Mutations in a minibinder against H+-ATPase subunit E

The surface that the binder covered was mostly helical and largely hydrophobic, with a few charged and polar side chains and a short stretch of strand. It belonged to the archaeal/vacuolar-type H+-ATPase subunit E from Spirochaetaceae, and the binder had 81 residues in three helices. All structures and binding effects here were predictions, not measurements, and may be mistaken.

Target sequence: MDIQLKELIDKIKQDGVSTAEAQAQQIASDAEAKARQIVEQAQAEAARIKQSAQAEADKFTQAGTAAVQQAARDVLLQTQNKLEKIFAAVVNDQVNEAFTPQILEKAVVSLMQNWQGRPVEDLSLQIADDQYAKAEAPLKKALADHVKRGLTVQPSDKVSAGFRIGEKDGSSFYEISADSLGELLASRVNAALGEIIKNAAAQA

Starting binder: SSESEEKEEKLYKNLALTFLLKVVTDEFVEIKEEEDNDPALLIKLAQIALNLMEKIKDFDNEIVKEIMKKYYDELEEVVNS

Modelled complex:
Amino acid sequence: MDIQLKELIDKIKQDGVSTAEAQAQQIASDAEAKARQIVEQAQAEAARIKQSAQAEADKFTQAGTAAVQQAARDVLLQTQNKLEKIFAAVVNDQVNEAFTPQILEKAVVSLMQNWQGRPVEDLSLQIADDQYAKAEAPLKKALADHVKRGLTVQPSDKVSAGFRIGEKDGSSFYEISADSLGELLASRVNAALGEIIKNAAAQA
Amino acid sequence: SSESEEKEEKLYKNLALTFLLKVVTDEFVEIKEEEDNDPALLIKLAQIALNLMEKIKDFDNEIVKEIMKKYYDELEEVVNS
């Protein structure tokens, strides 16, 4: 009885110590698992925050770059448009200054001496009204053979500072006037300006 | 200053006329080299170029000097031939 009771008491003490050690180990294991879970959740949250911040920074940089590029294009287009207006005025002034009755005569005579088209008898030469009085006599003298063959020389209010040559019924014509040459030169100036601005923008 | 603004305006005018001279002479050369060129158009372009050269003859600019040296005699011949 005494030996069996001592063994039972020793077993109860050993079971009590083993149970306490198992509970302590479980508490420690649960604390470590919770700590790992907290750290893993914190690291995952930090990674999401970092990734979101990088994506937002990239989006902001891309939007800012696009806005600057658009503003630069708008300035270049506005500058080009203003320069085109300035040069249109300059071209108009220079063309009208150069279209004297003397130059009109030389241009018409040169054209008619090299004429390769409809028969002269079917043609009408139209001179701008403001130049006709000074140009009529010299032109009719220089083109005497053409006038003899049926070329008509007449004023027109439809031609600015220059001439028009074409069929008497007006179905087709060739025009060199302040308006027609002004349009040609303005087009060439605008093409040249566009090229300069394009090249300057590419090289910046 | 009013004097400084006037000098700037004259400079810009001379630069604009120089640019137009370059455009007109380039157009003249392009058309003159065409096999079936337009003599009336060449005379008008040549006269515009000569008028521009006269307006800017005193403008100290290398582009003006080069264009005048290269093209003046040819332009005069076209107008006065």
């Amino acid at each position: 009885m005494d030996i069996q009771l001592k063994e039972l008491i020793d077993k109860i003490k050993q079971d009590g110590v083993s149970t306490a050690e198992a509970q302590a180990q479980q508490i420690a294991s649960d604390a470590e698992a919770k700590a790992r879970q907290i750290v893993e959740q914190a690291q995952a949250e930090a990674a999401r925050i970092k990734q979101s911040a990088q994506a937002e920074a990239d989006k902001f940089t891309q939007a800012g770059t696009a806005a600057v590029q658009q503003a630069a294009r708008d300035v270049l287009l506005q500058t080009q448009n203003k320069l085109e207006k300035i040069f249109a005025a300059v071209v108009n002034d220079q063309v009208n200054e150069a279209f004297t009755p003397q130059i009109l005569e030389k241009a018409v005579v040169s054209l008619m001496q090299n004429w390769q088209g409809r028969p002269v008898e079917d043609l009408s030469l139209q001179i701008a009204d403001d130049q006709y009085a000074k140009a009529e006599a010299p032109l009719k003298k220089a083109l005497a053979d053409h006038v003899k063959r049926g070329l008509t020389v007449q004023p027109s209010d439809k031609v600015s500072a220059g001439f028009r040559i074409g069929e008497k019924d007006g179905s087709s014509f060739y025009e060199i006037s302040a308006d027609s040459l002004g349009e040609l030169l303005a087009s060439r100036v605008n093409a040249a300006l566009g090229e300069i601005i394009k090249n300057a923008a590419a090289q910046a | 200053s009013s004097e400084s603004e006037e000098k700037e305006e004259k400079l810009y005018k001379n630069l604009a006329l120089t640019f137009l001279l370059k455009v007109v002479t380039d157009e003249f050369v392009e058309i003159k080299e065409e096999e079936d060129n337009d003599p009336a158009l060449l005379i008008k372009l040549a006269q515009i170029a000569l008028n521009l050269m006269e307006k800017i003859k005193d403008f100290d600019n290398e582009i003006v000097k080069e264009i005048m040296k290269k093209y003046y005699d040819e332009l005069e011949e076209v107008v006065n031939s």

The binder's first helix lay against target F87, V91 and the stretch from L185 to I196. Its second ran along target Q94 to S110, and the end of its third reached target K106. This design served as the running best at the outset, and every mutation was in the binder.

The first mutant combined L20I, D36L and N80R. Binder L20 had rested on target V91 and Q94, N80 had hydrogen-bonded to target K106, and D36, in a loop, had no regular partner. The set was predicted to be very harmful, and the binder could no longer be placed reliably. A beta-branched isoleucine may have fitted poorly, but any of the three could have been responsible.

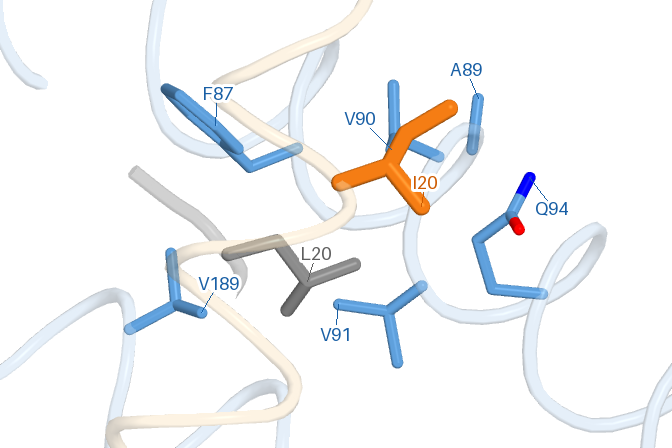
L20I overlaid on the earlier pose, with the old side chain gray, the new one orange and target residues, including V90, V91 and Q94, blue. Only one of the repeated predictions is pictured each time, with dashes for its possible hydrogen bonds; some don't hold up in repeat predictions, and the text doesn't count them.

Y71K and L75F changed two third-helix residues that had no consistent contact with the target. This mutant was expected to be a far weaker binder. No convincing complex emerged, perhaps because the original residues helped hold the binder's own helices together.

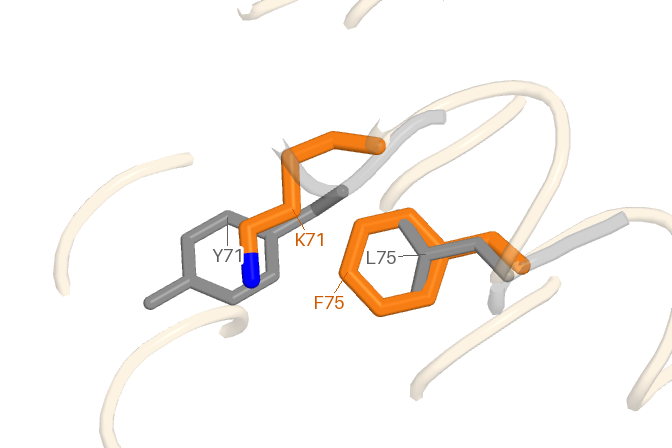
Y71K and L75F, with no target residue near enough to draw.

T25A, in the first helix, and S81N, at the C-terminus, also altered residues without a steady partner. They were predicted to be helpful and entered the running best. Neither new residue engaged the target, so the contacts offered no explanation, though alanine's preference for helices may have contributed.

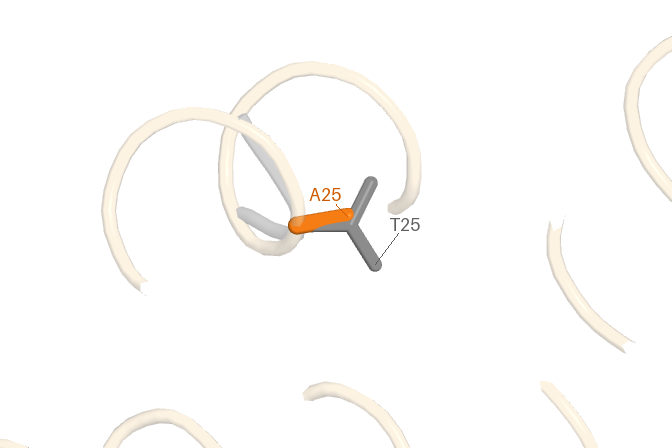
T25A, with no target residue within drawing range.

Next came F19Y, I43P and K55E. Binder F19 had nestled among target F87, A192, L193 and I196, I43 had leaned on target K106, and K55 had touched target Q94 and formed a salt bridge with E97. The predicted effect was very harmful, leaving no trustworthy pose. Each change was suspect: a hydroxyl in a greasy pocket, a proline within a helix, and an acid facing an acid.

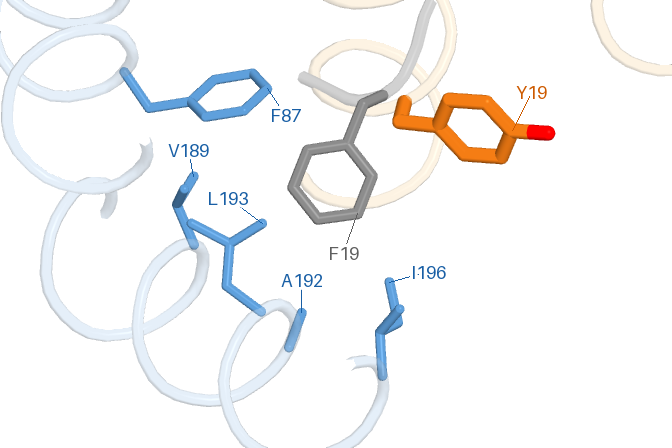
F19Y overlaid on the earlier pose, among target F87, A192, L193 and I196.

L20M was paired with D38S. The leucine had met target V91 and Q94, while the loop aspartate had lain against target Y174 and hydrogen-bonded to it. A much weaker binder was expected, and its position on the target was uncertain. Serine may have been too short to reach the tyrosine, or methionine too flexible to replace leucine.

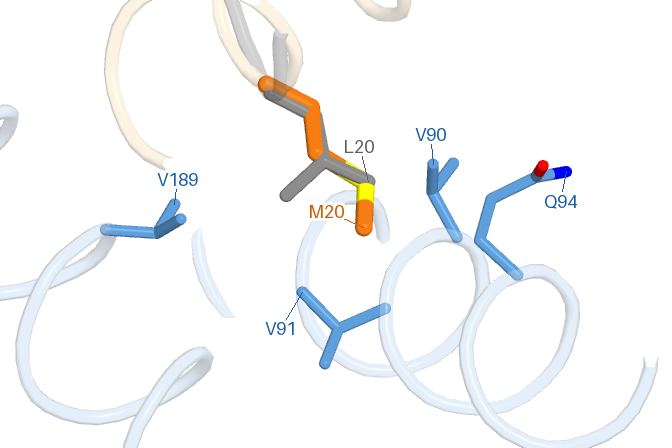
L20M beside target V90, V91, Q94 and V189.

Q47F and V79W replaced a second-helix glutamine lying on target A98 and I103 and a third-helix valine whose backbone hydrogen-bonded to target K106. Together they were predicted to be very harmful. Without a dependable pose, crowding by the large rings was only a guess.

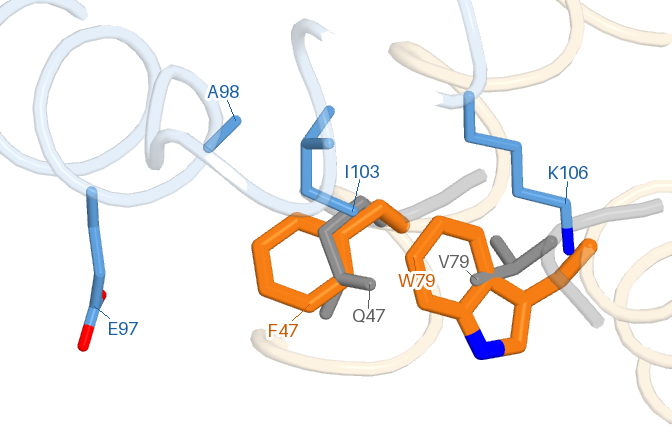
Q47F and V79W near target E97, A98, I103 and K106.

L20A and L45N exchanged two binder leucines, one against target V91 and Q94 and the other, in the second helix, against target L185. The mutant was expected to bind far more weakly and found no reliable placement. Loss of hydrophobic surface from both helices was a likely cause.

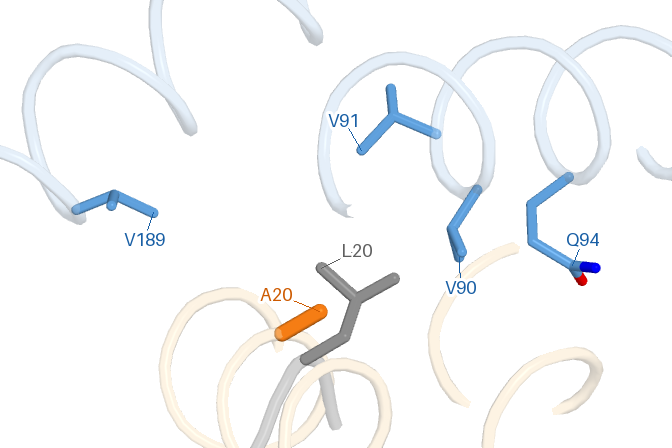
L20A with target V90, V91, Q94 and V189.

Another mutant carried A16Y, K44M and E62P. Binder A16 had touched target F87, K44 had lain along target F99, A107 and I176 with a hydrogen bond to the I176 backbone, and E62 had no lasting contact. The trio was predicted to be helpful and joined the running best. Y16 now reached target I86 as well as F87, and M44 settled among target A98, F99, I103, A107 and L181, while P62 stayed out of the interface. Methionine plausibly suited that nonpolar hollow better than a charge did, though no mutation was tested alone.

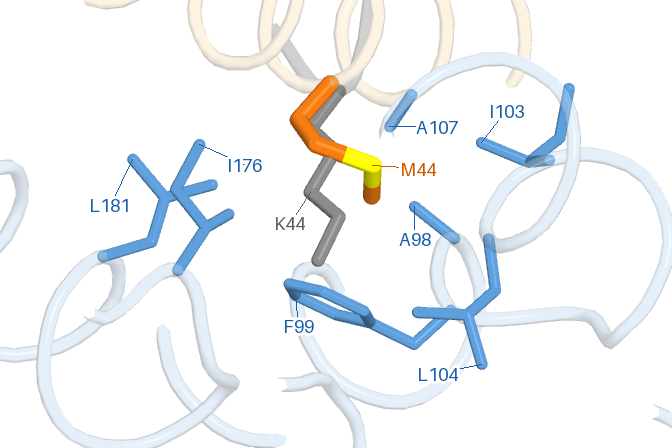
K44M among target A98, F99, I103, A107, I176 and L181.

P39I and L41H sat at the start of the second helix, where the proline had met target S110 and the leucine had grazed target Y174, I176 and L181. They were predicted to be harmless but no help, and were not kept. I39 still met target S110, and H41 contacted target Y174 and I176, hydrogen-bonding to the tyrosine. Losses at binder E27, M44 and N80 may have offset that gain.

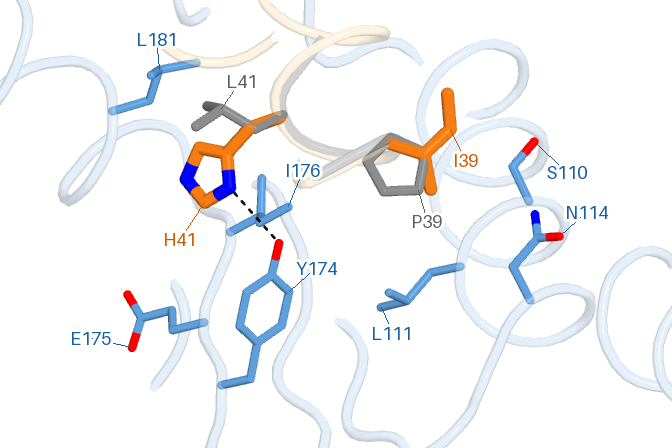
L41H and P39I near target S110, Y174, I176 and L181.

L20Q, V24A and A40N followed. The leucine had covered target V91 and Q94, the valine target L185, and the alanine target A107. This was expected to be a much weaker binder. N40 gained hydrogen bonds to target Y174 and the A107 backbone, but Q20 touched only target V90, and A24 hardly reached target L185. New polar bonds apparently could not repay the lost hydrophobic packing.

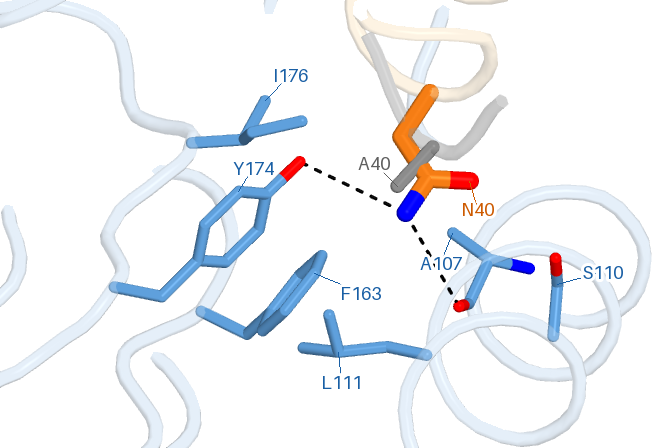
A40N with target A107, S110, L111, Y174 and I176.

E27R, D38P and Q47G replaced the binder's salt bridge partner for target R188, its hydrogen bond partner for target Y174, and the glutamine on target A98 and I103. The combination was predicted to be very harmful. R27 lay on target L184 and L185 but brought its positive charge close to R188, while P38 and G47 scarcely met the target. Repulsion and lost contacts probably outweighed a new salt bridge from binder E30 to target R188.

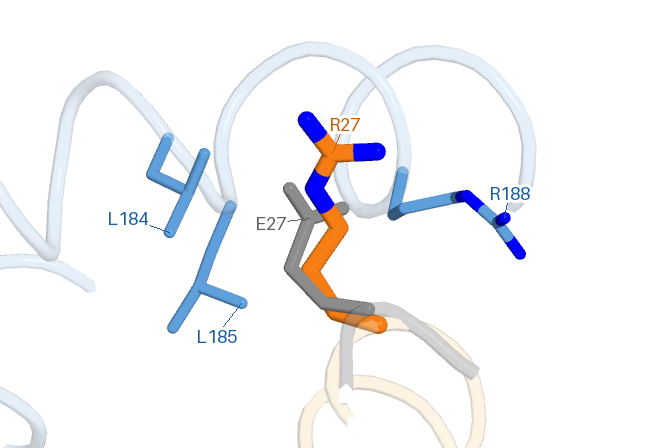
E27R beside target L184, L185 and R188.

In the mutant with L17F, V23L and A40G, the old leucine had brushed target V90 and Q94, the valine had sat on target R188 and V189, and the alanine on target A107. A weaker binder was expected. F17 rested on target V90, but L23 kept only target V189, and G40 all but lost target A107. Poorer fit at 23 or a floppier helix start at 40 could have accounted for it.

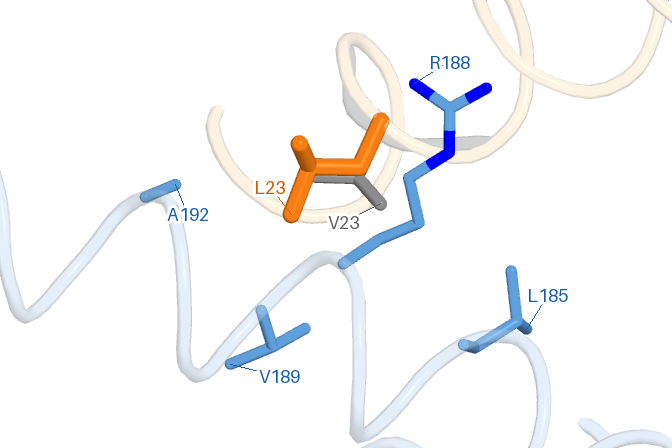
V23L among target L185, R188, V189 and A192.

L20Y and I48L changed the leucine on target V91 and Q94 and a second-helix isoleucine on target V95, A98 and L181. The pair was predicted to be harmful. Y20 contacted target F87 and V90 instead, L48 contacted target Q94 and V95, and binder M44 lost target A98 and I103. Side-chain shape seemed to matter here, beyond hydrophobicity alone.

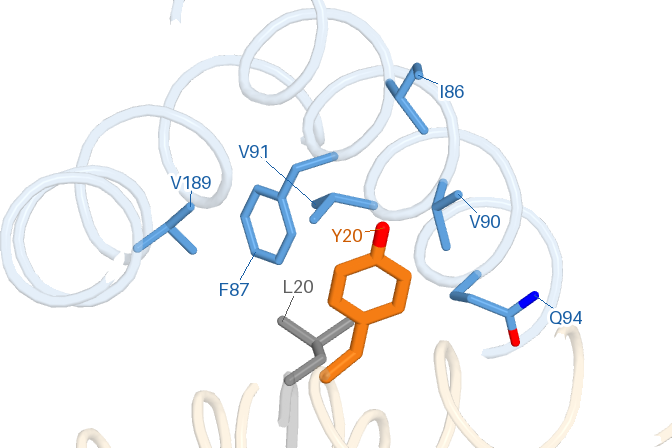
L20Y near target F87, V90, V91 and Q94.

A40P and L52I altered second-helix residues that had touched target A107 and Q94, respectively. This mutant was expected to be a stronger binder and became the running best. P40 added target L111 to its contact with A107, and I52 stayed on target Q94, although binder P39, I43 and N80 lost contacts. Proline is well tolerated in a helix's first turn and may have added both rigidity and nonpolar surface, but its effect was not separated from that of L52I.

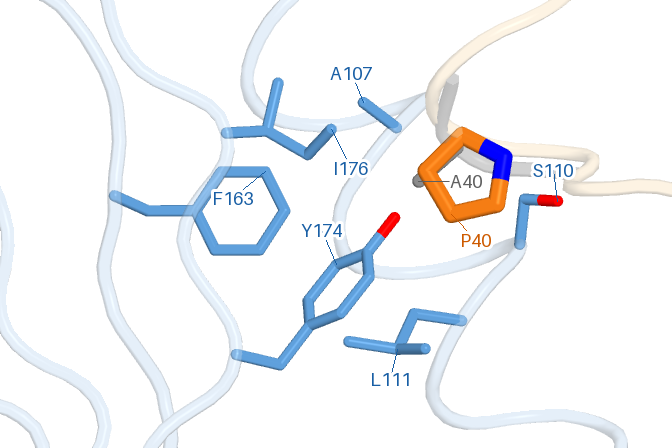
A40P with target A107, S110, L111, Y174 and I176.

Y16A, F19R and P39V were then tried together. The tyrosine had covered target I86 and F87, the phenylalanine had filled the pocket of target F87, A192, L193 and I196, and the proline had skimmed target S110. The changes were predicted to be harmful. A16 and R19 each retained only target F87, and V39 remained marginal. Losing aromatic packing and putting a charge at a hydrophobic site were the likely costs.

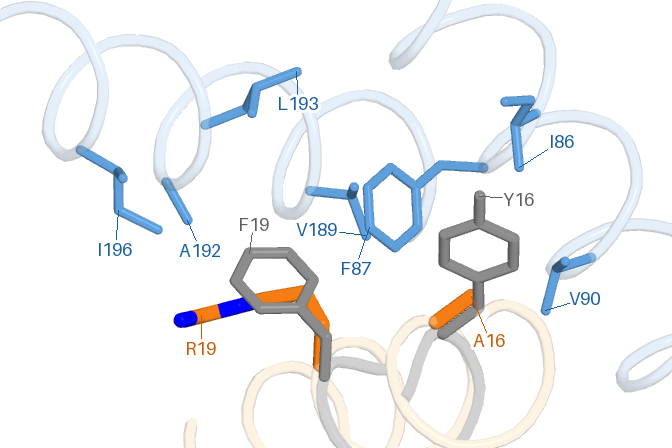
F19R and Y16A near target I86, F87, A192, L193 and I196.

V24T and E27Q changed the valine on target L185 and the glutamate paired with target R188. They were predicted to be harmless, with no real gain, so the running best stood. T24 only grazed target L185, while Q27 lay against target L184 and R188 and hydrogen-bonded to the arginine, perhaps standing in for the salt bridge.

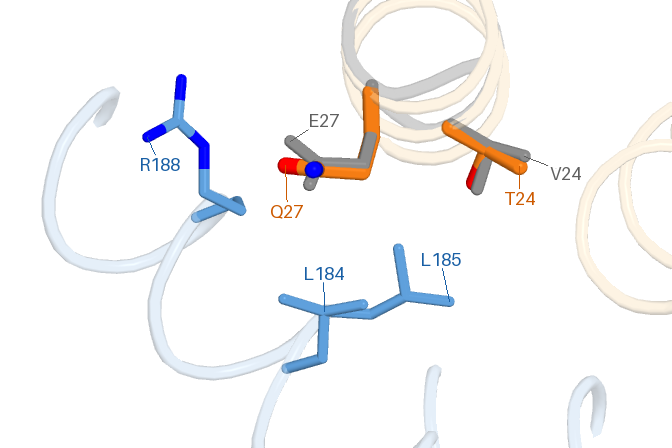
E27Q and V24T beside target L184, L185 and R188.

The best design overall carried A16Y, T25A, A40P, K44M, L52I, E62P and S81N. Its interface was modelled with confidence, and it was expected to be a far stronger binder than the starting design.

Final binder: SSESEEKEEKLYKNLYLTFLLKVVADEFVEIKEEEDNDPPLLIMLAQIALNIMEKIKDFDNPIVKEIMKKYYDELEEVVNN

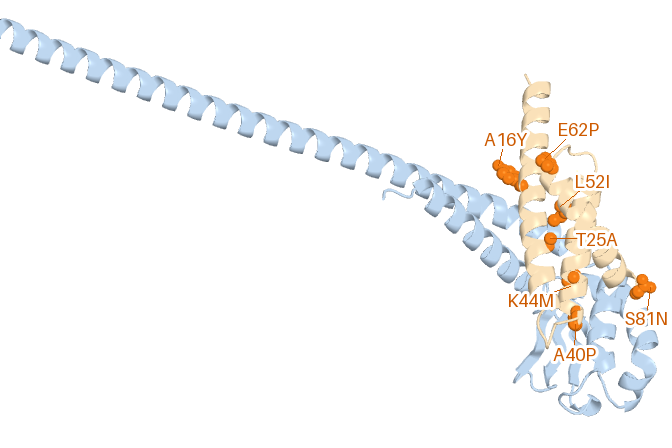
The final complex, with the target pale blue, the binder pale orange and the side chains that differ from the start as orange spheres.

For this target, the predictions favored a closely fitted hydrophobic face on the binder's first two helices. On the first, that meant tyrosine at 16 and phenylalanine at 19 around target F87, leucine at 20 against target V91, and valine at 23 against target V189. Every mutant that replaced L20 was predicted to bind more weakly, though each carried other changes. On the second, the favored designs had proline at 40 by target A107 and L111, methionine at 44 in the hollow by target F99, and isoleucines at 48 and 52.

Around that face, the predictions favored keeping binder D38 for target Y174, Q47 over target A98 and I103, K55 for target E97, and glutamate or glutamine at 27 for target R188. With the caution that mutations always came in groups, they argued against small or strongly polar residues in place of the large hydrophobic anchors, like charges facing target R188 or E97, proline deeper in the second helix, bulky rings at 47 and 79, and disturbing binder Y71 and L75.